Student: How does a binder grip a helical surface where glycines leave the backbone exposed among greasy side chains, with charged residues around the rim? That is the problem on this DUF6794 domain-containing protein.

The target is: MTWPRNVDKAVKRLLETLSAEEQEKIRVIPEDDLAGLHFGLGLWIRNEFGLWRGNRALSDSMCKEIYCHPDDLSGRIIRATWYQLQQQPATPEVP

The starting minibinder, of 65 residues, is: SMAKRYLKKELRKELKKVKRKLKKPSEENRDMYEELKSNIEMFIKANVSVIQLQIFLFTVEPILA

This is the structural model for those sequences.
Amino acid sequence: MTWPRNVDKAVKRLLETLSAEEQEKIRVIPEDDLAGLHFGLGLWIRNEFGLWRGNRALSDSMCKEIYCHPDDLSGRIIRATWYQLQQQPATPEVP
Amino acid sequence: SMAKRYLKKELRKELKKVKRKLKKPSEENRDMYEELKSNIEMFIKANVSVIQLQIFLFTVEPILA
């Protein structure tokens, strides 16, 4: 397994992992409520994308400071994913 | 409220799923599932809004599907 190396690849990987139903549930969350995803999807992102285990390419792609906390980095990935979902129309689930 | 009670009942179903994952001796994502279990237990006990419970449940279900 290889970790995504930048935010664009992280968003792509996340969207490939989520079903259309799961994408729709995220799409309809108001931006101000996205923090509620921290304890589930954010946890999964931090684990699966190696943010605690040295994925410096991904971290550095999102962080200009000396250090950015993985909680903040997963939040940036979630927001980027949410923003991309706003750019596409909702599609019906296939039966 | 009835909505909160329903959502917490659904979270208890997810709690059973994560406990099943943790019973596997070879579970390689054990640390993540332990934290997820703790988060589920916290939300079951918490006095949070219906919206917060809904978002949390929606984010948990795919991890444990």
């Amino acid at each position: 397994m290889t970790w995504p190396r930048n935010v664009d690849k992280a968003v792509k990987r996340l969207l490939e992992t989520l079903s259309a139903e799961e994408q729709e549930k995220i799409r309809v969350i108001p931006e101000d409520d996205l923090a509620g995803l921290h304890f589930g999807l954010g946890l999964w992102i931090r684990n699966e994308f190696g943010l605690w285990r040295g994925n410096r390419a991904l971290s550095d792609s999102m962080c200009k400071e000396i250090y950015c906390h993985p909680d903040d980095l997963s939040g940036r990935i979630i927001r980027a994913t949410w923003y991309q979902l706003q750019q596409q129309p909702a599609t019906p689930e296939v039966p | 409220s009835m909505a909160k009670r329903y959502l917490k009942k659904e979270l208890r179903k997810e709690l059973k799923k994560v406990k099943r994952k943790l019973k596997k001796p070879s579970e390689e994502n054990r640390d993540m599932y332990e934290e997820l279990k703790s988060n589920i237990e916290m939300f079951i006990k918490a006095n949070v809004s219906v919206i917060q419970l809904q978002i949390f449940l929606f984010t948990v279900e795919p991890i444990l599907a």

Tutor: Its second helix lies against target F39 and L43, while its third crosses target G36, L37 and G40 toward W44. Every structure and effect on binding here comes from computation, not experiment.

Student: What does the first step, N39W, do?

Tutor: Binder N39, in helix 2, rests on target F39 and hydrogen-bonds to its backbone. With tryptophan, predicted affinity falls, and no reliable pose emerges. The bulky ring probably cannot reproduce the small amide's bond.

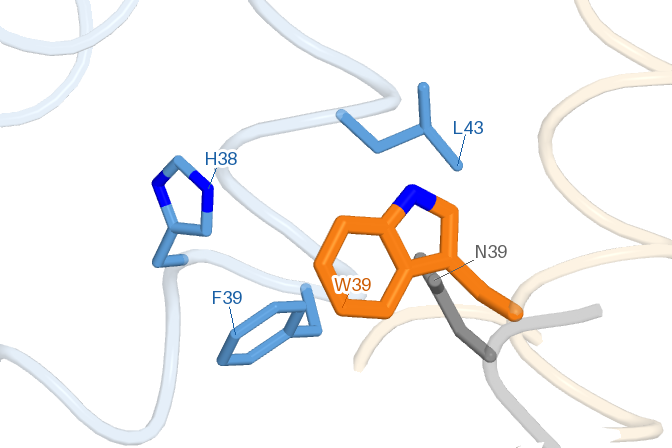
N39W laid onto the parent's pose near target H38, F39 and L43, with the old side chain gray, the new one orange and target residues blue. In every panel, a dashed line is a polar contact in that particular model; some don't hold up in repeat predictions, and the text doesn't count them.

Student: And F43L, a turn further along?

Tutor: Binder F43 also leans on target F39. The variant is predicted to bind more weakly, and its placement is uncertain. Leucine may be a poor substitute for contact between aromatic rings.

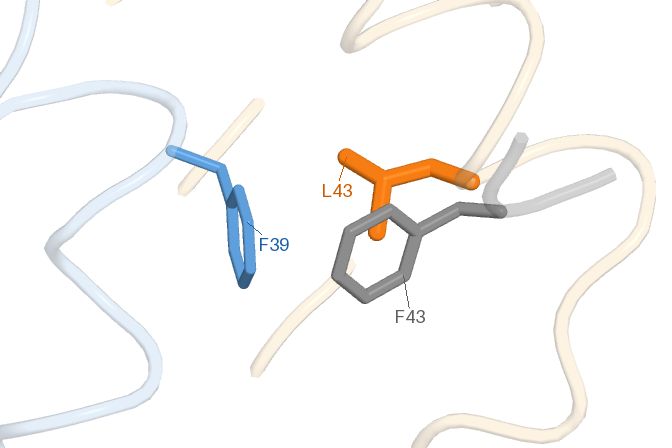
F43L beside target F39.

Student: What about E35F/P62L?

Tutor: Binder E35 in helix 2 touches target L43, and P62 in helix 3 touches target E22. Predicted affinity falls. With no dependable pose and both changes made together, neither can take the blame.

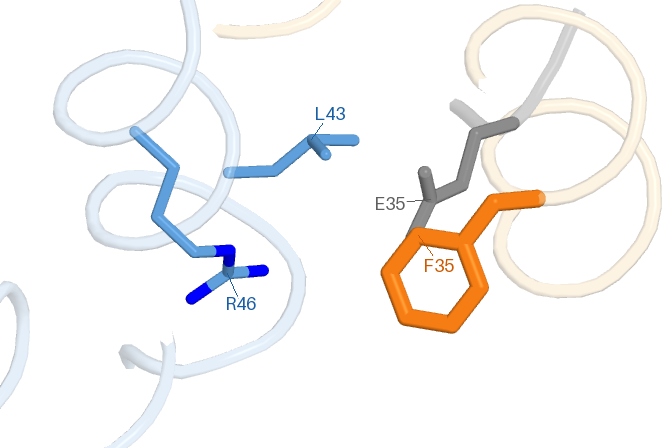
E35F beside target L43 and R46.

Student: How does F56L fare?

Tutor: Binder F56 reaches target F39 from helix 3. Predicted affinity is about the same, so the parent sequence stays. Leucine still meets target F39, suggesting that this position does not need a ring.

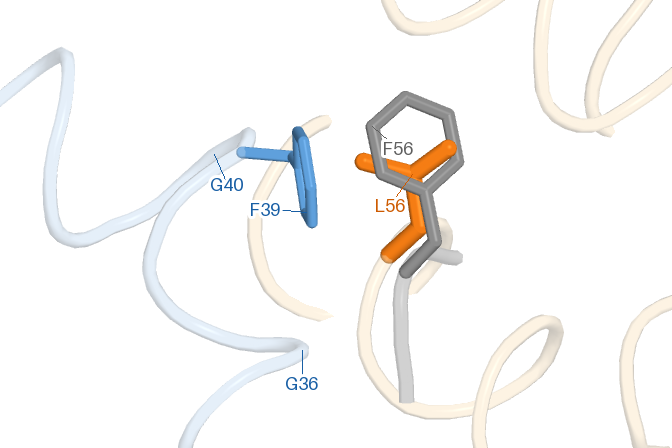
F56L near target G36, F39 and G40.

Student: What happens with N39L?

Tutor: This replaces the binder amide bonded to the backbone of target F39. The design is predicted to bind more weakly and has no settled pose. Leucine is close to asparagine in size, so the missing hydrogen bond is a likely cause.

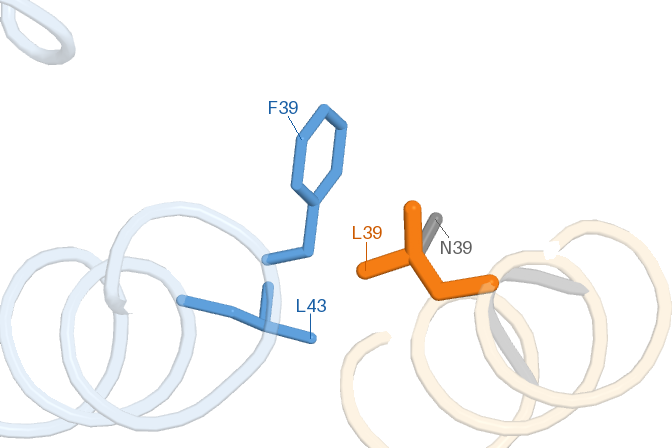
N39L overlaid on the parent's pose, near target F39 and L43.

Student: And F43V/I51L?

Tutor: Binder F43 sits against target F39, while I51 in helix 3 only grazes target D33. Predicted affinity falls, leaving the new contacts uncertain. Losing the ring would fit the F43L result, though I51L may contribute.

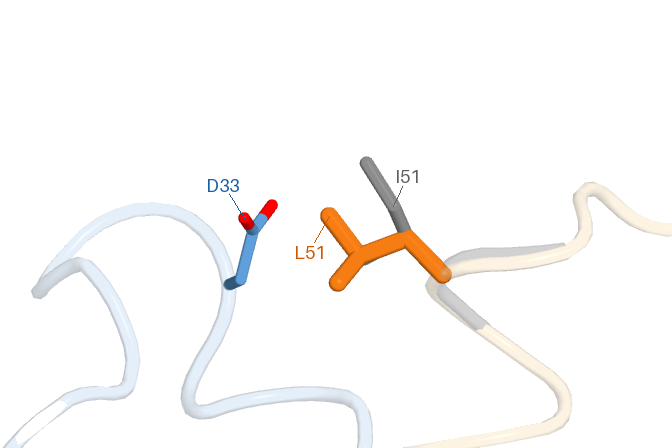
I51L overlaid on the parent's pose, near target D33.

Student: What does I55D/T59L do?

Tutor: In helix 3, binder I55 nestles against target I29, G36 and L37, and T59 covers target G40 while hydrogen-bonding to the backbone of L41. The pair is predicted to bind more weakly, without a trustworthy pose. Burying a charge or removing the bonding hydroxyl could each be responsible.

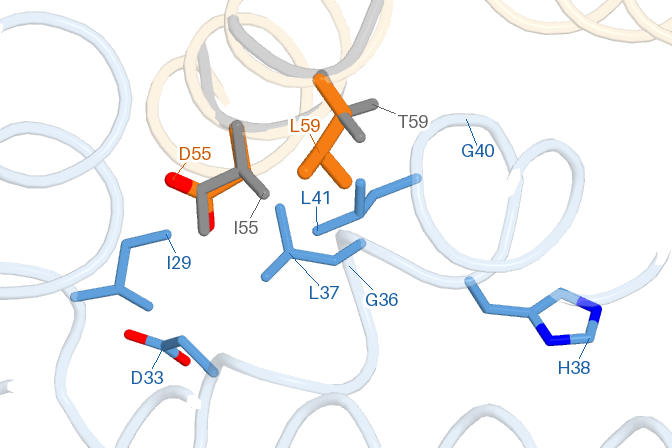
I55D/T59L overlaid on the parent's pose, near target I29, G36, L37, G40 and L41.

Student: And I55M alone?

Tutor: The isoleucine occupies that patch around target L37. Predicted affinity falls with methionine, and the binder cannot be placed reliably. Greasiness alone seems insufficient, so the branched shape may matter.

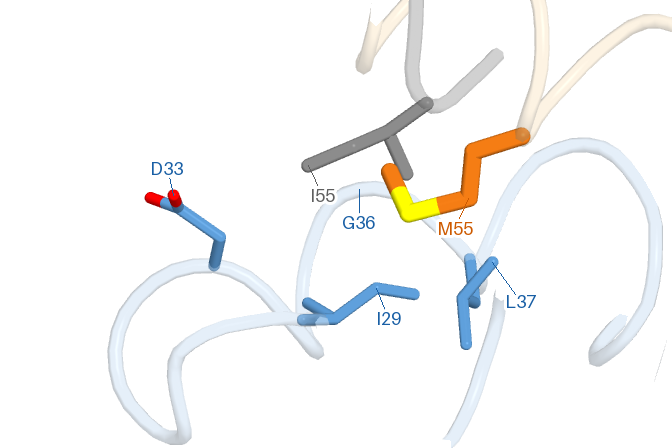
I55M among target I29, D33, G36 and L37.

Student: What about I63V?

Tutor: Binder I63, near the end of helix 3, contacts target G40 and W44. The variant is predicted to bind more tightly and becomes the parent sequence. Valine keeps those contacts and adds target L41. Binder T59 gains a hydrogen bond to the backbone of target L37, plus a backbone-to-backbone bond with L41. A smaller side chain probably lets the helix settle closer over the glycine.

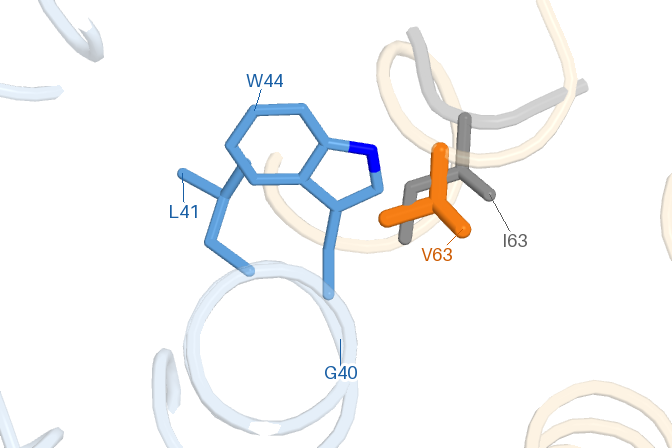
I63V beside target G40, L41 and W44.

Student: How does Q52M fare?

Tutor: Binder Q52, in helix 3, just brushes target D33. Predicted affinity falls sharply, and no clear pose remains. So faint a contact does not explain the loss.

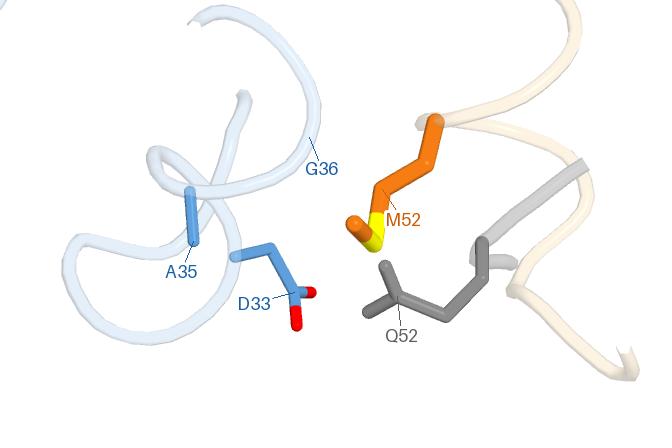
Q52M near target D33, A35 and G36.

Student: And L36E?

Tutor: Binder L36, in helix 2, presses against target L43. The design is predicted to bind far more weakly, with its position unresolved. A carboxylate would presumably pay heavily for shedding water against a leucine.

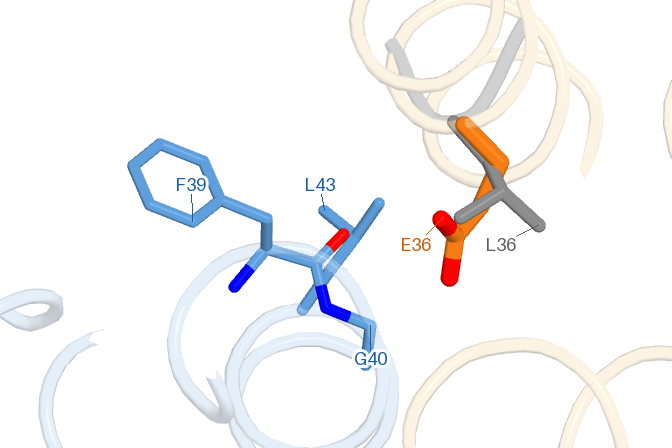
L36E overlaid on the parent's pose, near target F39, G40 and L43.

Student: What does N39M do?

Tutor: Binder N39 still bonds to the backbone of target F39 in the parent sequence. Predicted affinity falls steeply, with no credible pose. Aromatic, branched and flexible replacements all lose, which points to a need for the short polar amide.

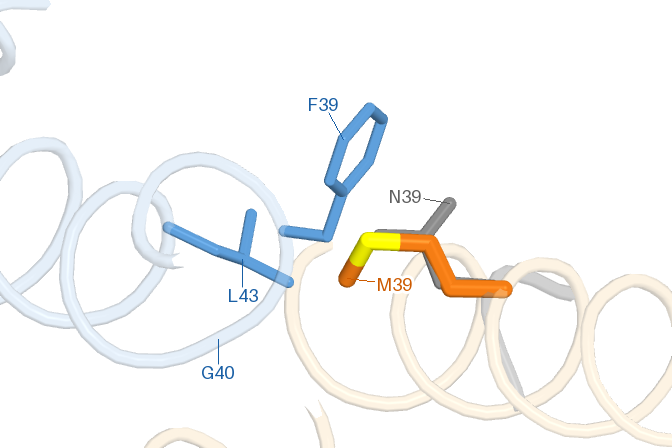
N39M overlaid on the parent's pose, near target F39, G40 and L43.

Student: What about M32L?

Tutor: Binder M32, in helix 2, spans target L43, W44 and N47. The leucine variant is predicted to bind much more weakly, and its contacts cannot be assigned. Methionine's longer, unbranched chain may reach where leucine cannot.

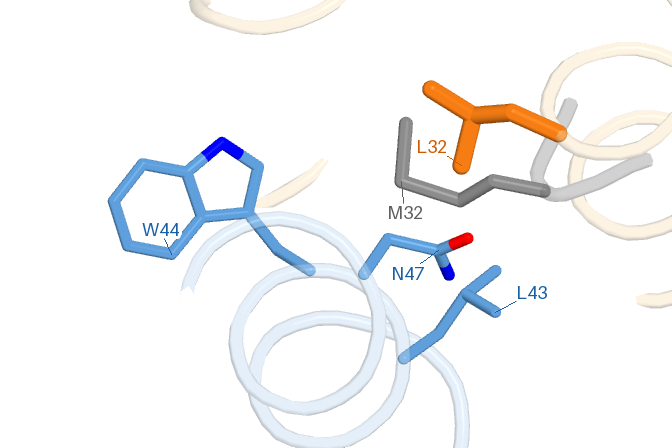
M32L beside target L43, W44 and N47.

Student: And P62I?

Tutor: In the parent sequence, binder P62 touches target L18, E22 and L41. Predicted affinity rises, and the change is kept. Isoleucine holds on to target L18 and E22, while binder F58 gains target E22, I26 and L37. In exchange, binder I55 leaves target I29, T59 loses its backbone-to-backbone bond with target L41, and E61 loses a salt bridge to target K25. Replacing proline may relax the helix and seat F58 better. If so, the earlier E35F/P62L loss could reflect E35F or leucine's different shape.

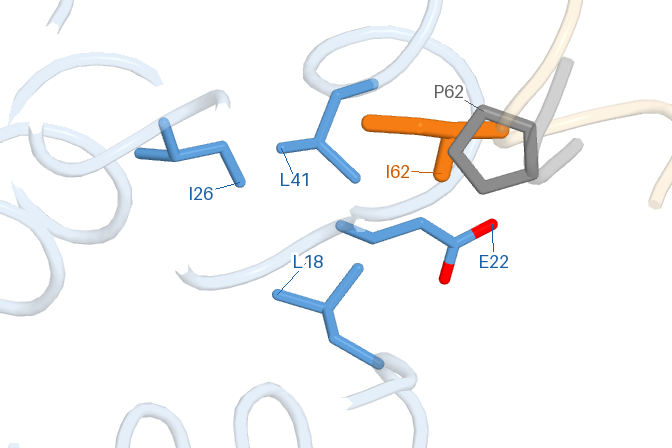
P62I among target L18, E22, I26 and L41.

Student: What happens with I51T/F56L?

Tutor: Binder I51 skims target D33, and F56 rests on target F39. This design is predicted to bind more tightly, so both changes join the parent sequence. T51 and L56 hardly reach those partners, and binder V63 loses target W44, so the contacts do not explain the gain. Threonine might suit the polar rim, but F56L alone was neutral in a different parent, so the credit stays uncertain.

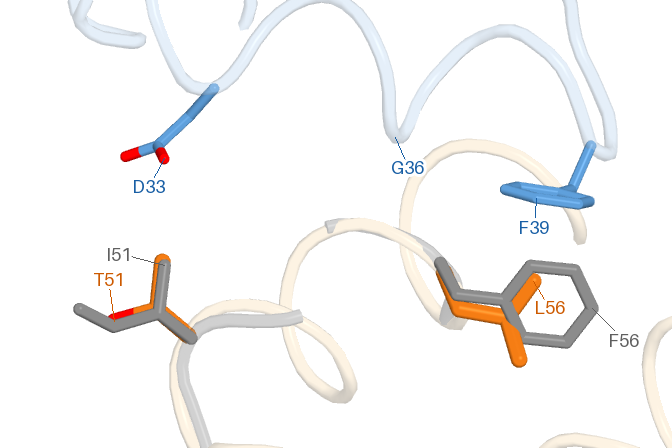
I51T/F56L near target D33, G36 and F39.

Student: And Q52M/T59S?

Tutor: Binder Q52 now has no lasting contact, while T59 lies on target L37 and G40 and bonds to the backbones of L37 and L41. Predicted affinity falls, so neither change is kept. M52 meets target G36, and S59 keeps those bonds while trading its packing on target G40 for a bond to that backbone. Binder I55 regains target I29, and L56 gains target G36 and F39. Added contacts evidently guarantee nothing. Threonine's methyl may matter, but Q52M also loses on its own.

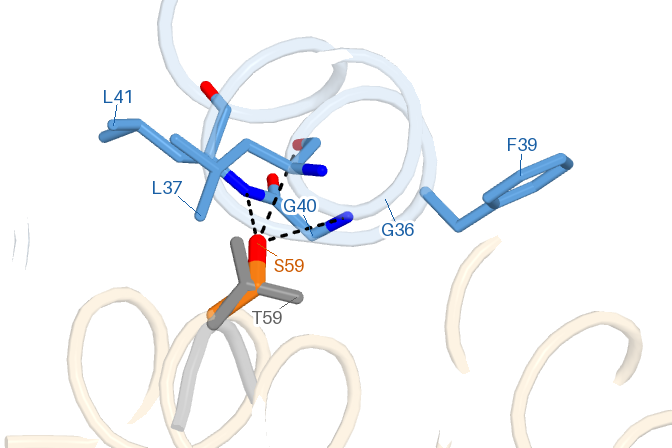
T59S near target G36, L37, F39, G40 and L41.

Student: Which design is best overall?

Tutor: The one carrying I51T/F56L/P62I/V63 in place of the starting residues, that is, I51T/F56L/P62I/I63V. It is predicted to bind far more tightly than the start, with a confidently modelled interface.

Its sequence is: SMAKRYLKKELRKELKKVKRKLKKPSEENRDMYEELKSNIEMFIKANVSVTQLQILLFTVEIVLA

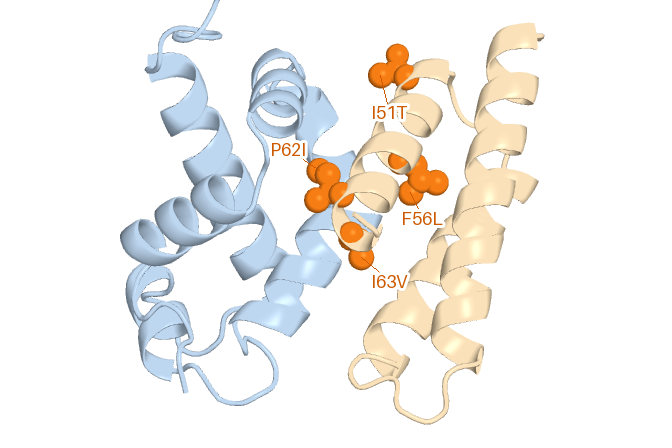
The final complex, with the target pale blue, the binder pale orange and the side chains that differ from the start as orange spheres.

Student: So what does this target want from a binder?

Tutor: The predictions favor small polar side chains that reach the target's backbone, surrounded by closely fitted nonpolar ones. On binder helix 2, that means the N39 amide and an aromatic F43 at target F39, with a flexible M32 and a nonpolar L36 at target L43. At the edge, binder N29 hydrogen-bonds to target N47, and E35 pairs with target R46.

On helix 3, they favor branched I55 and aromatic F58 around target L37, and T59 bonding to the backbone beside target G40. They also prefer isoleucine to proline at binder position 62, and a compact valine at 63. Binder positions 51 and 56 accept threonine and leucine, while Q52 is best kept, for unclear reasons. The predictions argue against charges on the greasy patches, hydrophobic replacements for the backbone-bonding residues, and treating one nonpolar side chain as equivalent to another.